# Side-chain edits in an antibody Fv against a site-specific integrase

An arginine in a surface loop stands out at this site, because both chains of the antibody meet it. It belongs to the target, a site-specific integrase from Eubacteriales, and borders a mostly helical patch. All structures here are computed, so read every effect on binding as a prediction rather than a measurement.

Target sequence: MSITSQQIEAFSQNLYEEERSPGTIENYVRHVRTFAAWLGRGEVTKEVAAGWKAYLVTAGYAPATINAMLGSLNRFFAFMDWQDCQVKTLRLQRRLFRDDSRELTRAEYDRLLTTAHAQGRERLALLMEAICATGIRVSEVRYLTVEAVQKGRAEIALKGKVRTILIPSKLRKKLLKFARKNKTASGELFPSPETESPCPESRFGQR

Starting antibody Fv: VH: QITLKESGPTLVKPTQTLTLTCTFSGFGYSLRYVAISWIRQPPGKALEWLASIFVGDRTDYNPSLKSRLTVTKDTSKNQVVLTMTNMDPVDTATYYCARLDVMEFDYWGQGTLVTVSS VL: DIQMTQSPSSLSTSVGDRVTITCRASQDIDVFLAWYQQKPGKAPKLLIYDANTLQSGVASRFSGSGSGTDFTFTISSLQPEDVATYFCQQASENGFTFGQGTKLEIK

This is the structural model for those sequences.
Amino acid sequence: MSITSQQIEAFSQNLYEEERSPGTIENYVRHVRTFAAWLGRGEVTKEVAAGWKAYLVTAGYAPATINAMLGSLNRFFAFMDWQDCQVKTLRLQRRLFRDDSRELTRAEYDRLLTTAHAQGRERLALLMEAICATGIRVSEVRYLTVEAVQKGRAEIALKGKVRTILIPSKLRKKLLKFARKNKTASGELFPSPETESPCPESRFGQR
Amino acid sequence: QITLKESGPTLVKPTQTLTLTCTFSGFGYSLRYVAISWIRQPPGKALEWLASIFVGDRTDYNPSLKSRLTVTKDTSKNQVVLTMTNMDPVDTATYYCARLDVMEFDYWGQGTLVTVSS
Amino acid sequence: DIQMTQSPSSLSTSVGDRVTITCRASQDIDVFLAWYQQKPGKAPKLLIYDANTLQSGVASRFSGSGSGTDFTFTISSLQPEDVATYFCQQASENGFTFGQGTKLEIK
Repeated sequence: MSITSQQIEAFSQNLYEEERSPGTIENYVRHVRTFAAWLGRGEVTKEVAAGWKAYLVTAGYAPATINAMLGSLNRFFAFMDWQDCQVKTLRLQRRLFRDDSRELTRAEYDRLLTTAHAQGRERLALLMEAICATGIRVSEVRYLTVEAVQKGRAEIALKGKVRTILIPSKLRKKLLKFARKNKTASGELFPSPETESPCPESRFGQR
Repeated sequence: QITLKESGPTLVKPTQTLTLTCTFSGFGYSLRYVAISWIRQPPGKALEWLASIFVGDRTDYNPSLKSRLTVTKDTSKNQVVLTMTNMDPVDTATYYCARLDVMEFDYWGQGTLVTVSS
Repeated sequence: DIQMTQSPSSLSTSVGDRVTITCRASQDIDVFLAWYQQKPGKAPKLLIYDANTLQSGVASRFSGSGSGTDFTFTISSLQPEDVATYFCQQASENGFTFGQGTKLEIK
């Protein structure tokens, strides 16, 4: 199976017909073209795609960049009906509900989020969004404080380890609005663990 | 917006080694993401592909010239260097660098004429 | 070694005329053929790739067709700015080969 410029253009047109933004289309196409510039005139196989992943790691690309590039390539492979060539992305530290051994599918997460909004459970919906966007564990929700949100980052010190998580600006604005609405001047935004019970989730990426 | 420019000597004596540099530039582009090729054109004659260097530094050479050619790159300088040994008057040509986009060359440098004579 | 044979080697015709140039490959190259325009003293410009796909920014009067060994390049209505030499190019496992070119002039 050989990759051609015509296939890449057909992929671009398919993304346009799916109503993807121009910026998204440009990124997907660039990533596939970079793979082609690495491969040259050779055939696409699973072994070649795995070699591409290994090259990206060895060449020192950032893990998020590698996953964006592999995600684009896997989507191109799906478009071409080359599912046998797909490769797994790197596992990142941002998993929903890490304290539980089970992660939610994207469909389960979407249903839970829709249900929370429909039931007027906006606190639960915001908590789910915060966990998904930051990748914190349910047990670490206590580190989402007014002070951390004001700084745009939270430092989690658990079991002798410290790590910093970044709070995206869109989420930060929502959390500050939530704090004002609930008159929370300091401390934990979500002080009750009750929101942990109904929401085993898996990571779907950031928005 | 992608720019390629060839540089190096314009006159070389027979038996000498030619070294040409291709400088690649463009906002948002780097040799980490593109493949570059060297192509020459003797006056009034067809284009002849010499070599390609890919993302990840793999190289391909024209089999008829392979023993005389070396291509390297310096990603930090966005430069690709062609070395061709044992030059002969028949090697007089305009030398181009170009971006290889899958199977075709979509951006070309302006070219540099190299004359081989005593 | 894949040889590319272009026909004709030169062509003189009038503005508005339909121009046809052919390339024949010595072996089956599927659709992996490109067409270039080169004006005197300038680098080649890619017009068509994968036999029939127009490069972005290239005028729609240019077109290509063919597969296997026989390929055709067409200018539907010749314009004064189309005076140039036109080349085909194949891609294969062993590299790239260019046709010898067709010099196009206006009467």

Numbering is sequential along each chain. Each mutant is made from the running best, initially the starting design, and compared with it.

Mutant 1. Heavy-chain Y33F removes the hydroxyl from a CDR-H1 tyrosine that rests against target T34 and Y61. Under Y33F, the predicted affinity hardly moves, and the edit is not kept. Phenylalanine touches the same residues, suggesting that the hydroxyl adds little. Elsewhere, the backbone of heavy-chain G56 gains a hydrogen bond to target Y55, while light-chain D50 loses its packing against target Q6.

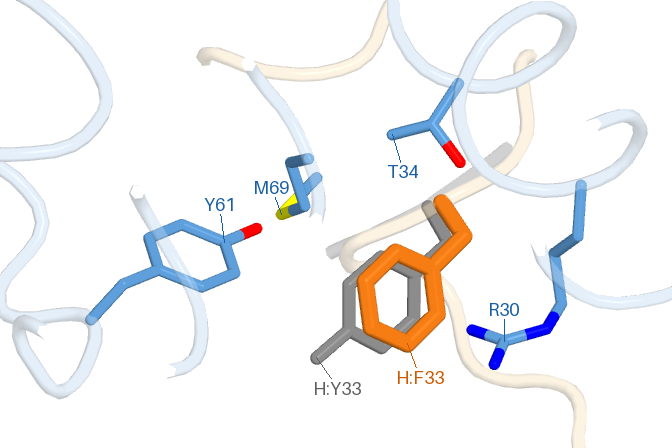
Heavy-chain Y33F, with the old side chain in gray, the new one in orange and target R30, T34, Y61 and M69 in blue. Dashes in these pictures mark polar contacts in a single prediction; the discussion ignores those that don't recur across predictions.

Mutant 2. Heavy-chain M103N puts a short amide in place of a CDR-H3 methionine that grazes target S2 and I3. By the model's reckoning, this mutant is a far stronger binder than the running best, and takes its place. Asparagine only brushes target I3 and R41, and the backbone of heavy-chain G56 gains a hydrogen bond to target Y55. That bond also appears with Y33F without a net benefit, so the contacts do not explain the gain. A smaller, polar residue may suit the loop's conformation better.

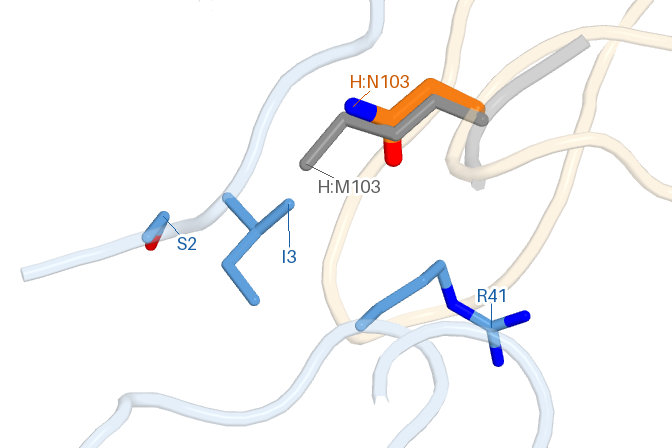
Heavy-chain M103N beside target S2, I3 and R41.

Mutant 3. Light-chain Y49W enlarges a framework aromatic that lies against target S5. Against the target, this mutant is predicted to perform far worse than the running best, so tyrosine stays. The complex cannot be modelled reliably, which leaves no new contacts to read. The broader indole may not fit beside this part of the target's first helix.

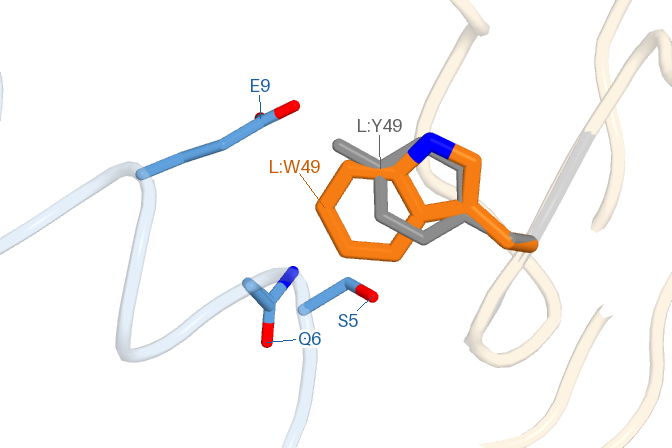
Light-chain Y49W laid onto the earlier design's pose, with target S5, Q6 and E9.

Mutant 4. Heavy-chain R32F replaces a CDR-H1 arginine that hydrogen-bonds to the backbone of target A59. It also leans on target Y61 and bonds to it through its own backbone. With R32F, the computed affinity falls, and the edit is dropped. The binder shifts, both hydrogen bonds disappear, and phenylalanine only skims target T34 and Y61. Arginine probably suits this spot because it pairs a flexible stem for packing with a tip that donates hydrogen bonds.

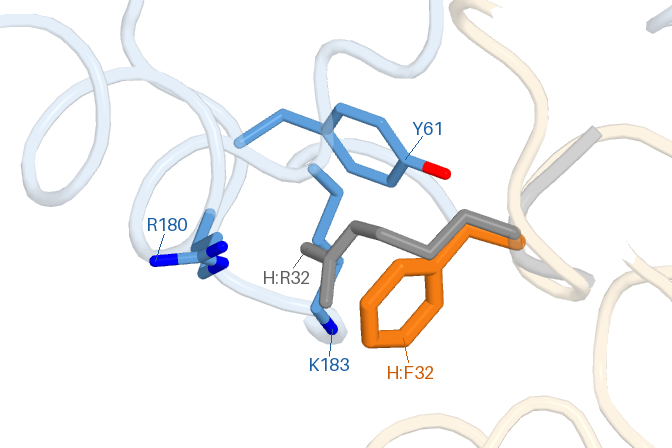
Heavy-chain R32F, with the old binder laid onto the new pose, near target Y61, R180 and K183.

Mutant 5. Heavy-chain V55I adds a carbon to a CDR-H2 valine nestled among target A37, W38, W52 and Y55, its backbone hydrogen-bonded to that of A37. Upon V55I, the complex is expected to form far less readily, and valine remains. No trustworthy binding geometry emerges. The likely lesson is that a side chain surrounded by aromatic rings, with its backbone pinned, has little room for even a conservative enlargement.

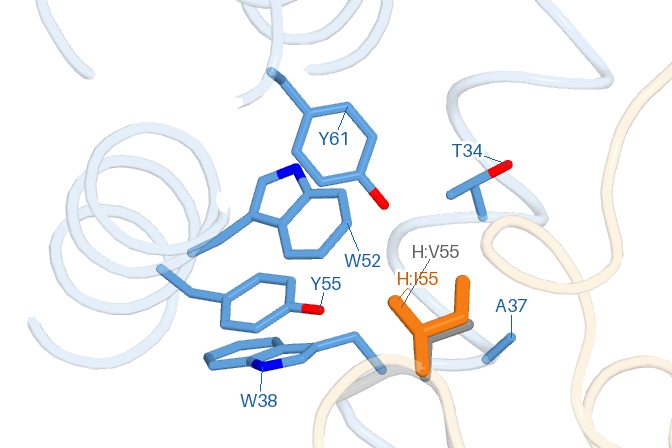
Heavy-chain V55I among target A37, W38, W52 and Y55.

Mutant 6. Light-chain E93Q neutralizes a CDR-L3 glutamate in marginal contact with target R41. My read on the prediction for E93Q is a probable gain in affinity, and it joins heavy-chain M103N in the running best. Glutamine touches R41 just as lightly, so the contacts offer no explanation. One possibility is that a charge at the rim costs more to strip of water than it repays when it forms no salt bridge.

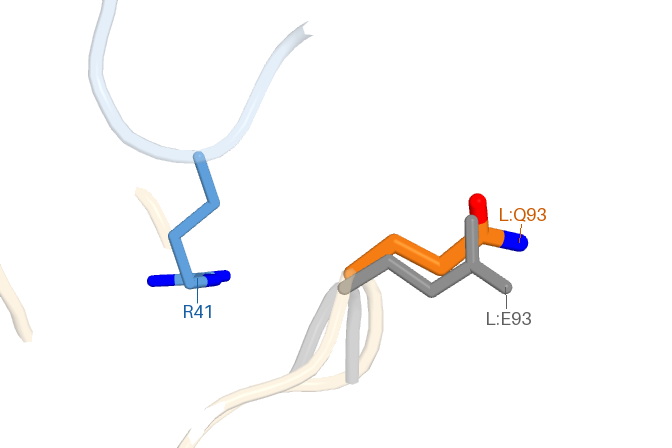
Light-chain E93Q beside target R41.

Mutant 7. Heavy-chain E104I puts a branched hydrocarbon in place of a CDR-H3 glutamate that hydrogen-bonds to target S5. Under E104I, the predicted affinity moves sharply downward, and the running best stands. Isoleucine scarcely reaches S5, although heavy-chain R32 picks up a hydrogen bond to the backbone of target A59. The serine probably needs a polar partner here, a role isoleucine cannot fill.

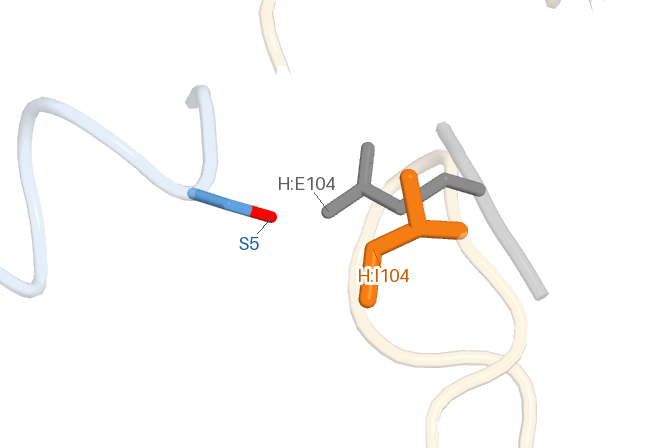
Heavy-chain E104I next to target S5.

Mutant 8. Heavy-chain R58D reverses the charge of a CDR-H2 arginine that hydrogen-bonds to the backbone of target L39. By the model's reckoning, this mutant is a far weaker binder than the running best, and it is set aside. Its placement on the target is uncertain. Chemically, a backbone carbonyl calls for a hydrogen-bond donor, and aspartate has neither arginine's donor groups nor its reach, which may account for the loss.

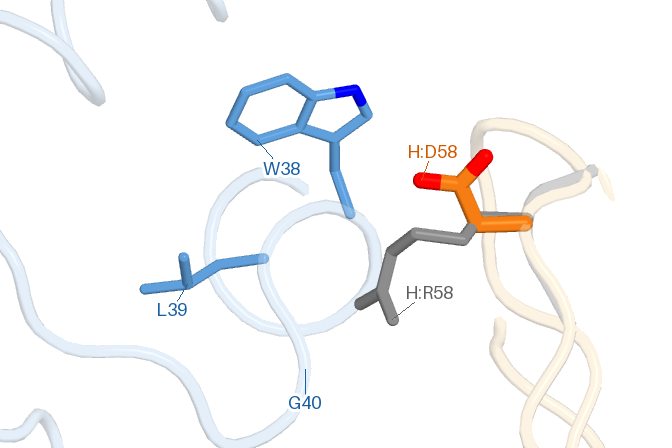
Heavy-chain R58D laid onto the earlier design's pose, with target W38, L39 and G40.

Mutant 9. Heavy-chain V102F introduces a ring where a CDR-H3 valine sits against target I3 and T4. In the model, this mutant performs far worse against the target than the running best, so valine is retained. There is no dependable structure to inspect. Phenylalanine preserves the hydrophobic character, which points to size or shape as the likely problem.

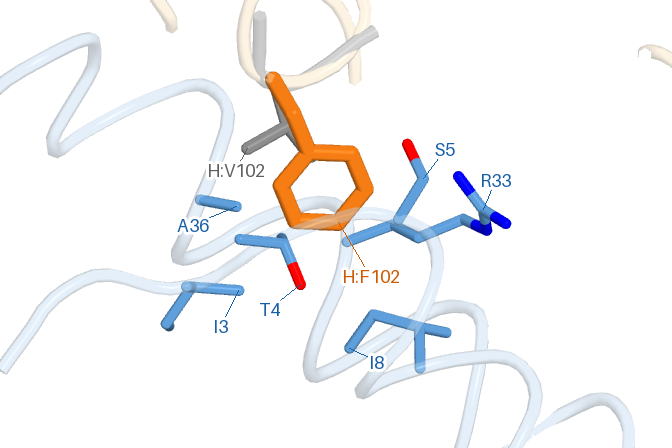
Heavy-chain V102F with target I3, T4, S5, I8, R33 and A36.

Mutant 10. Heavy-chain F54H gives a smaller, polar ring to a CDR-H2 position that covers target A37 and G40. With F54H, the modelled affinity falls steeply, and the edit is not carried forward. Histidine hydrogen-bonds to the backbone of A37 but gives up the packing. Alanine and glycine leave a shallow surface that a phenyl ring can cover well, and the new bond apparently cannot make up for losing that cover.

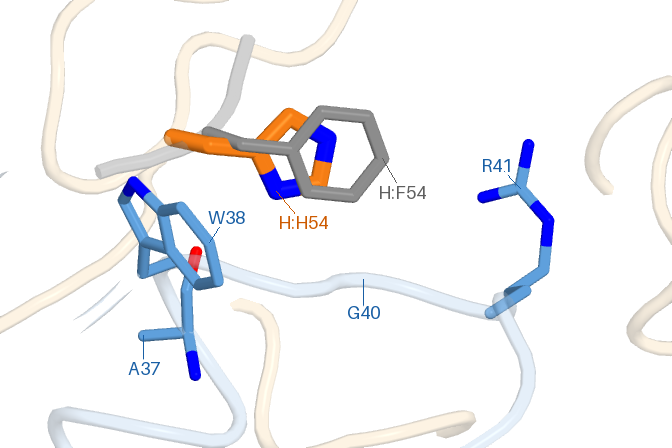
Heavy-chain F54H beside target A37, W38, G40 and R41.

Mutant 11. Heavy-chain F54W replaces the same phenylalanine, over target A37 and G40, with a larger aromatic. Upon F54W, the complex is predicted to form less readily, and phenylalanine stays. Tryptophan keeps the local packing, but heavy-chain A35 loses its contact with target A37, and heavy-chain V55 trades target Y55 for T34. Heavy-chain R99 also comes close to the like-charged target R33. Preserved packing may be why the setback is milder than with histidine, while the extra bulk seems to disturb the neighbours.

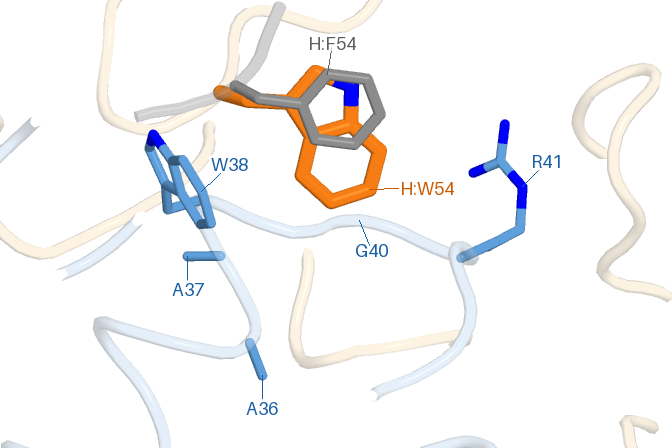
Heavy-chain F54W beside target A36, A37, W38, G40 and R41.

Mutant 12. Heavy-chain V102H substitutes a polar ring for the CDR-H3 valine that contacts target I3 and T4. My read on the prediction for V102H is a large probable loss in affinity, leaving the running best unchanged. The model finds no convincing arrangement of the complex. Since polar and nonpolar rings fare alike, the space probably suits a compact side chain.

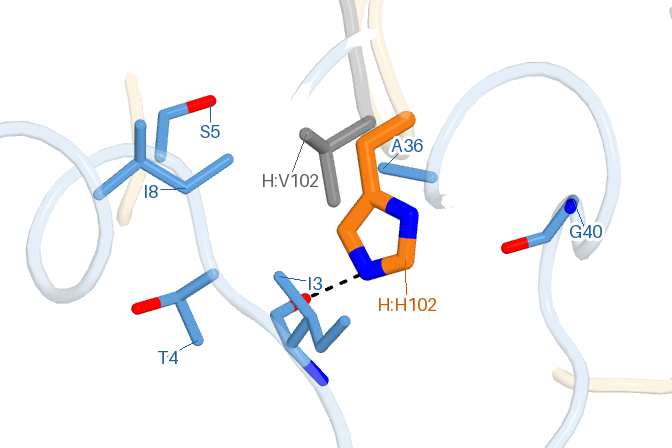
Heavy-chain V102H with target I3, T4, S5, I8, A36 and G40.

Mutant 13. Heavy-chain V55R brings a long, charged side chain to the CDR-H2 position where valine touches target A37, W38 and Y55 and shares a backbone hydrogen bond with A37. Under V55R, the computed affinity moves far downward, and the edit is discarded. The binder cannot be placed with confidence. Burying a charge may add to the cost, but isoleucine also does poorly here, so crowding is the simpler inference.

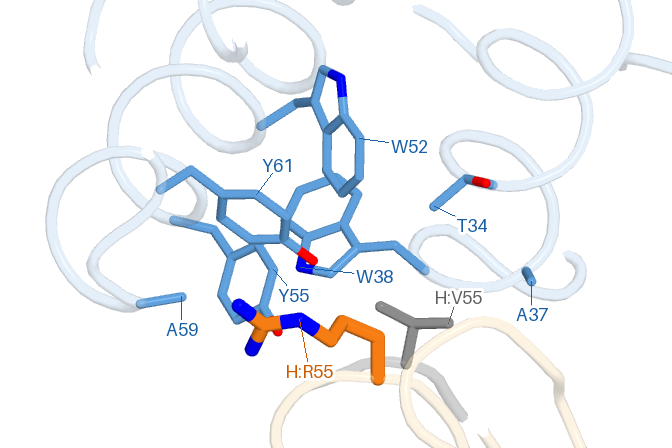
Heavy-chain V55R laid onto the earlier design's pose, among target A37, W38, W52 and Y55.

Mutant 14. Heavy-chain Y33E puts an acid in place of the CDR-H1 tyrosine, which in the running best lies against target T34. By the model's reckoning, this mutant is a stronger binder, and it becomes the running best. Glutamate keeps the T34 contact and adds a salt bridge with target R30. Together with the neutral result for Y33F, this suggests that the ring is dispensable and that a complementary charge makes better use of the position.

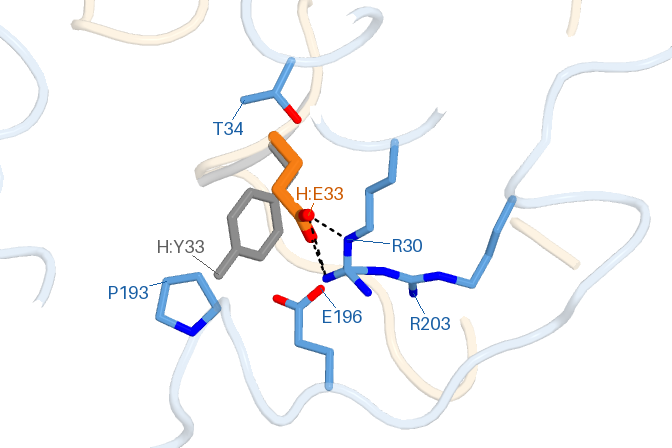
Heavy-chain Y33E, with the old binder laid onto the new pose, near target R30 and T34.

Mutant 15. Heavy-chain D101F replaces a CDR-H3 aspartate that forms a salt bridge with target R33 and, through its backbone, a hydrogen bond to target S5. Against the target, this mutant is expected to perform worse than the running best, so aspartate stays. Phenylalanine settles against target S5, I8 and R33, and heavy-chain R58 gains a hydrogen bond to the backbone of target W38. These contacts seem to be worth less than the polar ones they replace.

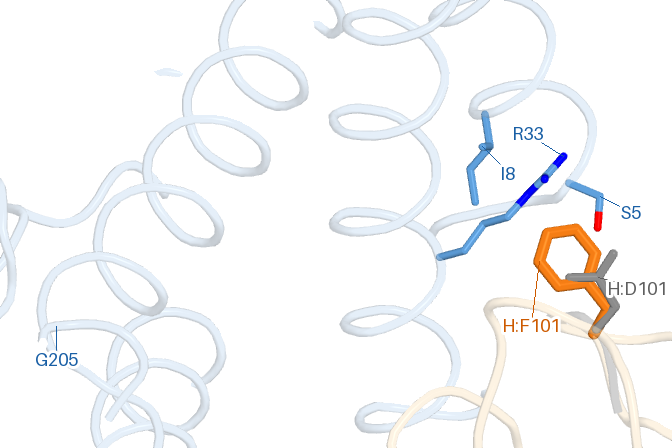
Heavy-chain D101F with target S5, I8 and R33.

Mutant 16. Light-chain F96M swaps a CDR-L3 ring that rests on target R41 for a flexible side chain. With F96M, the predicted affinity stays about where it was, and the running best keeps phenylalanine. Methionine makes only glancing contact with R41, so close packing from this position probably contributes little.

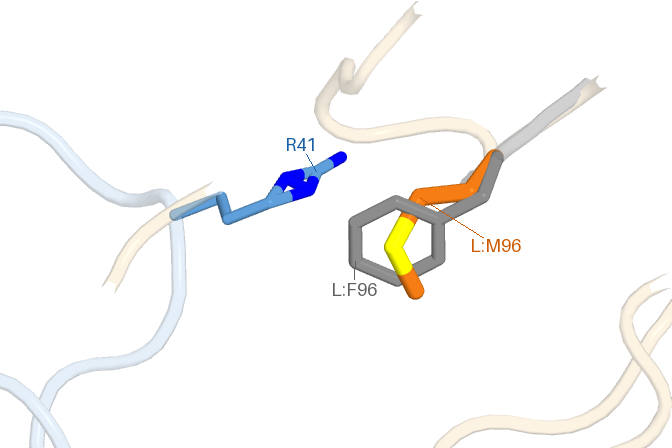
Light-chain F96M beside target R41.

The best design overall is mutant 14, which carries heavy-chain Y33E and M103N and light-chain E93Q. It is predicted to bind far better than the starting design, and its interface is modelled with confidence.

Final sequence: VH: QITLKESGPTLVKPTQTLTLTCTFSGFGYSLREVAISWIRQPPGKALEWLASIFVGDRTDYNPSLKSRLTVTKDTSKNQVVLTMTNMDPVDTATYYCARLDVNEFDYWGQGTLVTVSS VL: DIQMTQSPSSLSTSVGDRVTITCRASQDIDVFLAWYQQKPGKAPKLLIYDANTLQSGVASRFSGSGSGTDFTFTISSLQPEDVATYFCQQASQNGFTFGQGTKLEIK

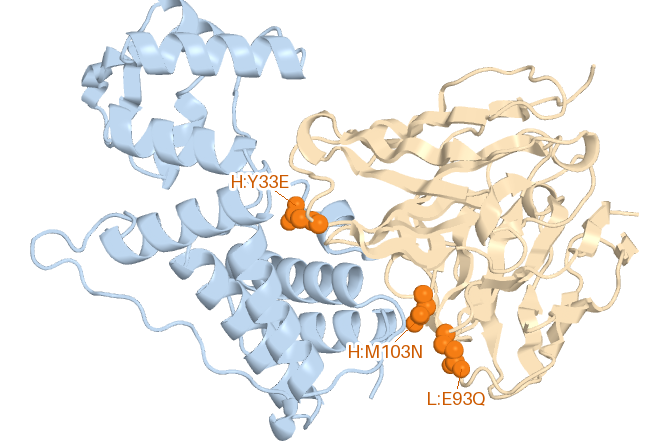
The whole final complex, with the target in pale blue, the binder in pale orange and the side chains that differ from the start as orange spheres.

Against this target, the predictions favor acids that have a definite partner. Heavy-chain E33, D101 and D60 pair with target R30, R33 and R41 respectively, and heavy-chain E104 hydrogen-bonds to target S5. They also favor long hydrogen-bond donors at heavy-chain R32 and R58, which reach the target backbone at A59 and L39. The role of heavy-chain D60 rests on the modelled structure alone, as do those of light-chain F32, D50 and T53 along target T4 to Q6.

For packing, the predictions favor a close match in size: valine at heavy-chain 55 against target A37, W38 and Y55, valine at heavy-chain 102 against target I3 and T4, phenylalanine at heavy-chain 54 over target A37 and G40, and tyrosine at light-chain 49 against target S5. Neutral amides are preferred at the lightly touching heavy-chain 103 and light-chain 93, while light-chain 96 accepts either phenylalanine or methionine. The edits to avoid, by these predictions, are those that enlarge the snugly packed residues, make the ring at heavy-chain 54 polar, reverse the charge at heavy-chain 58, or trade a salt bridge or side-chain hydrogen bond for hydrophobic bulk.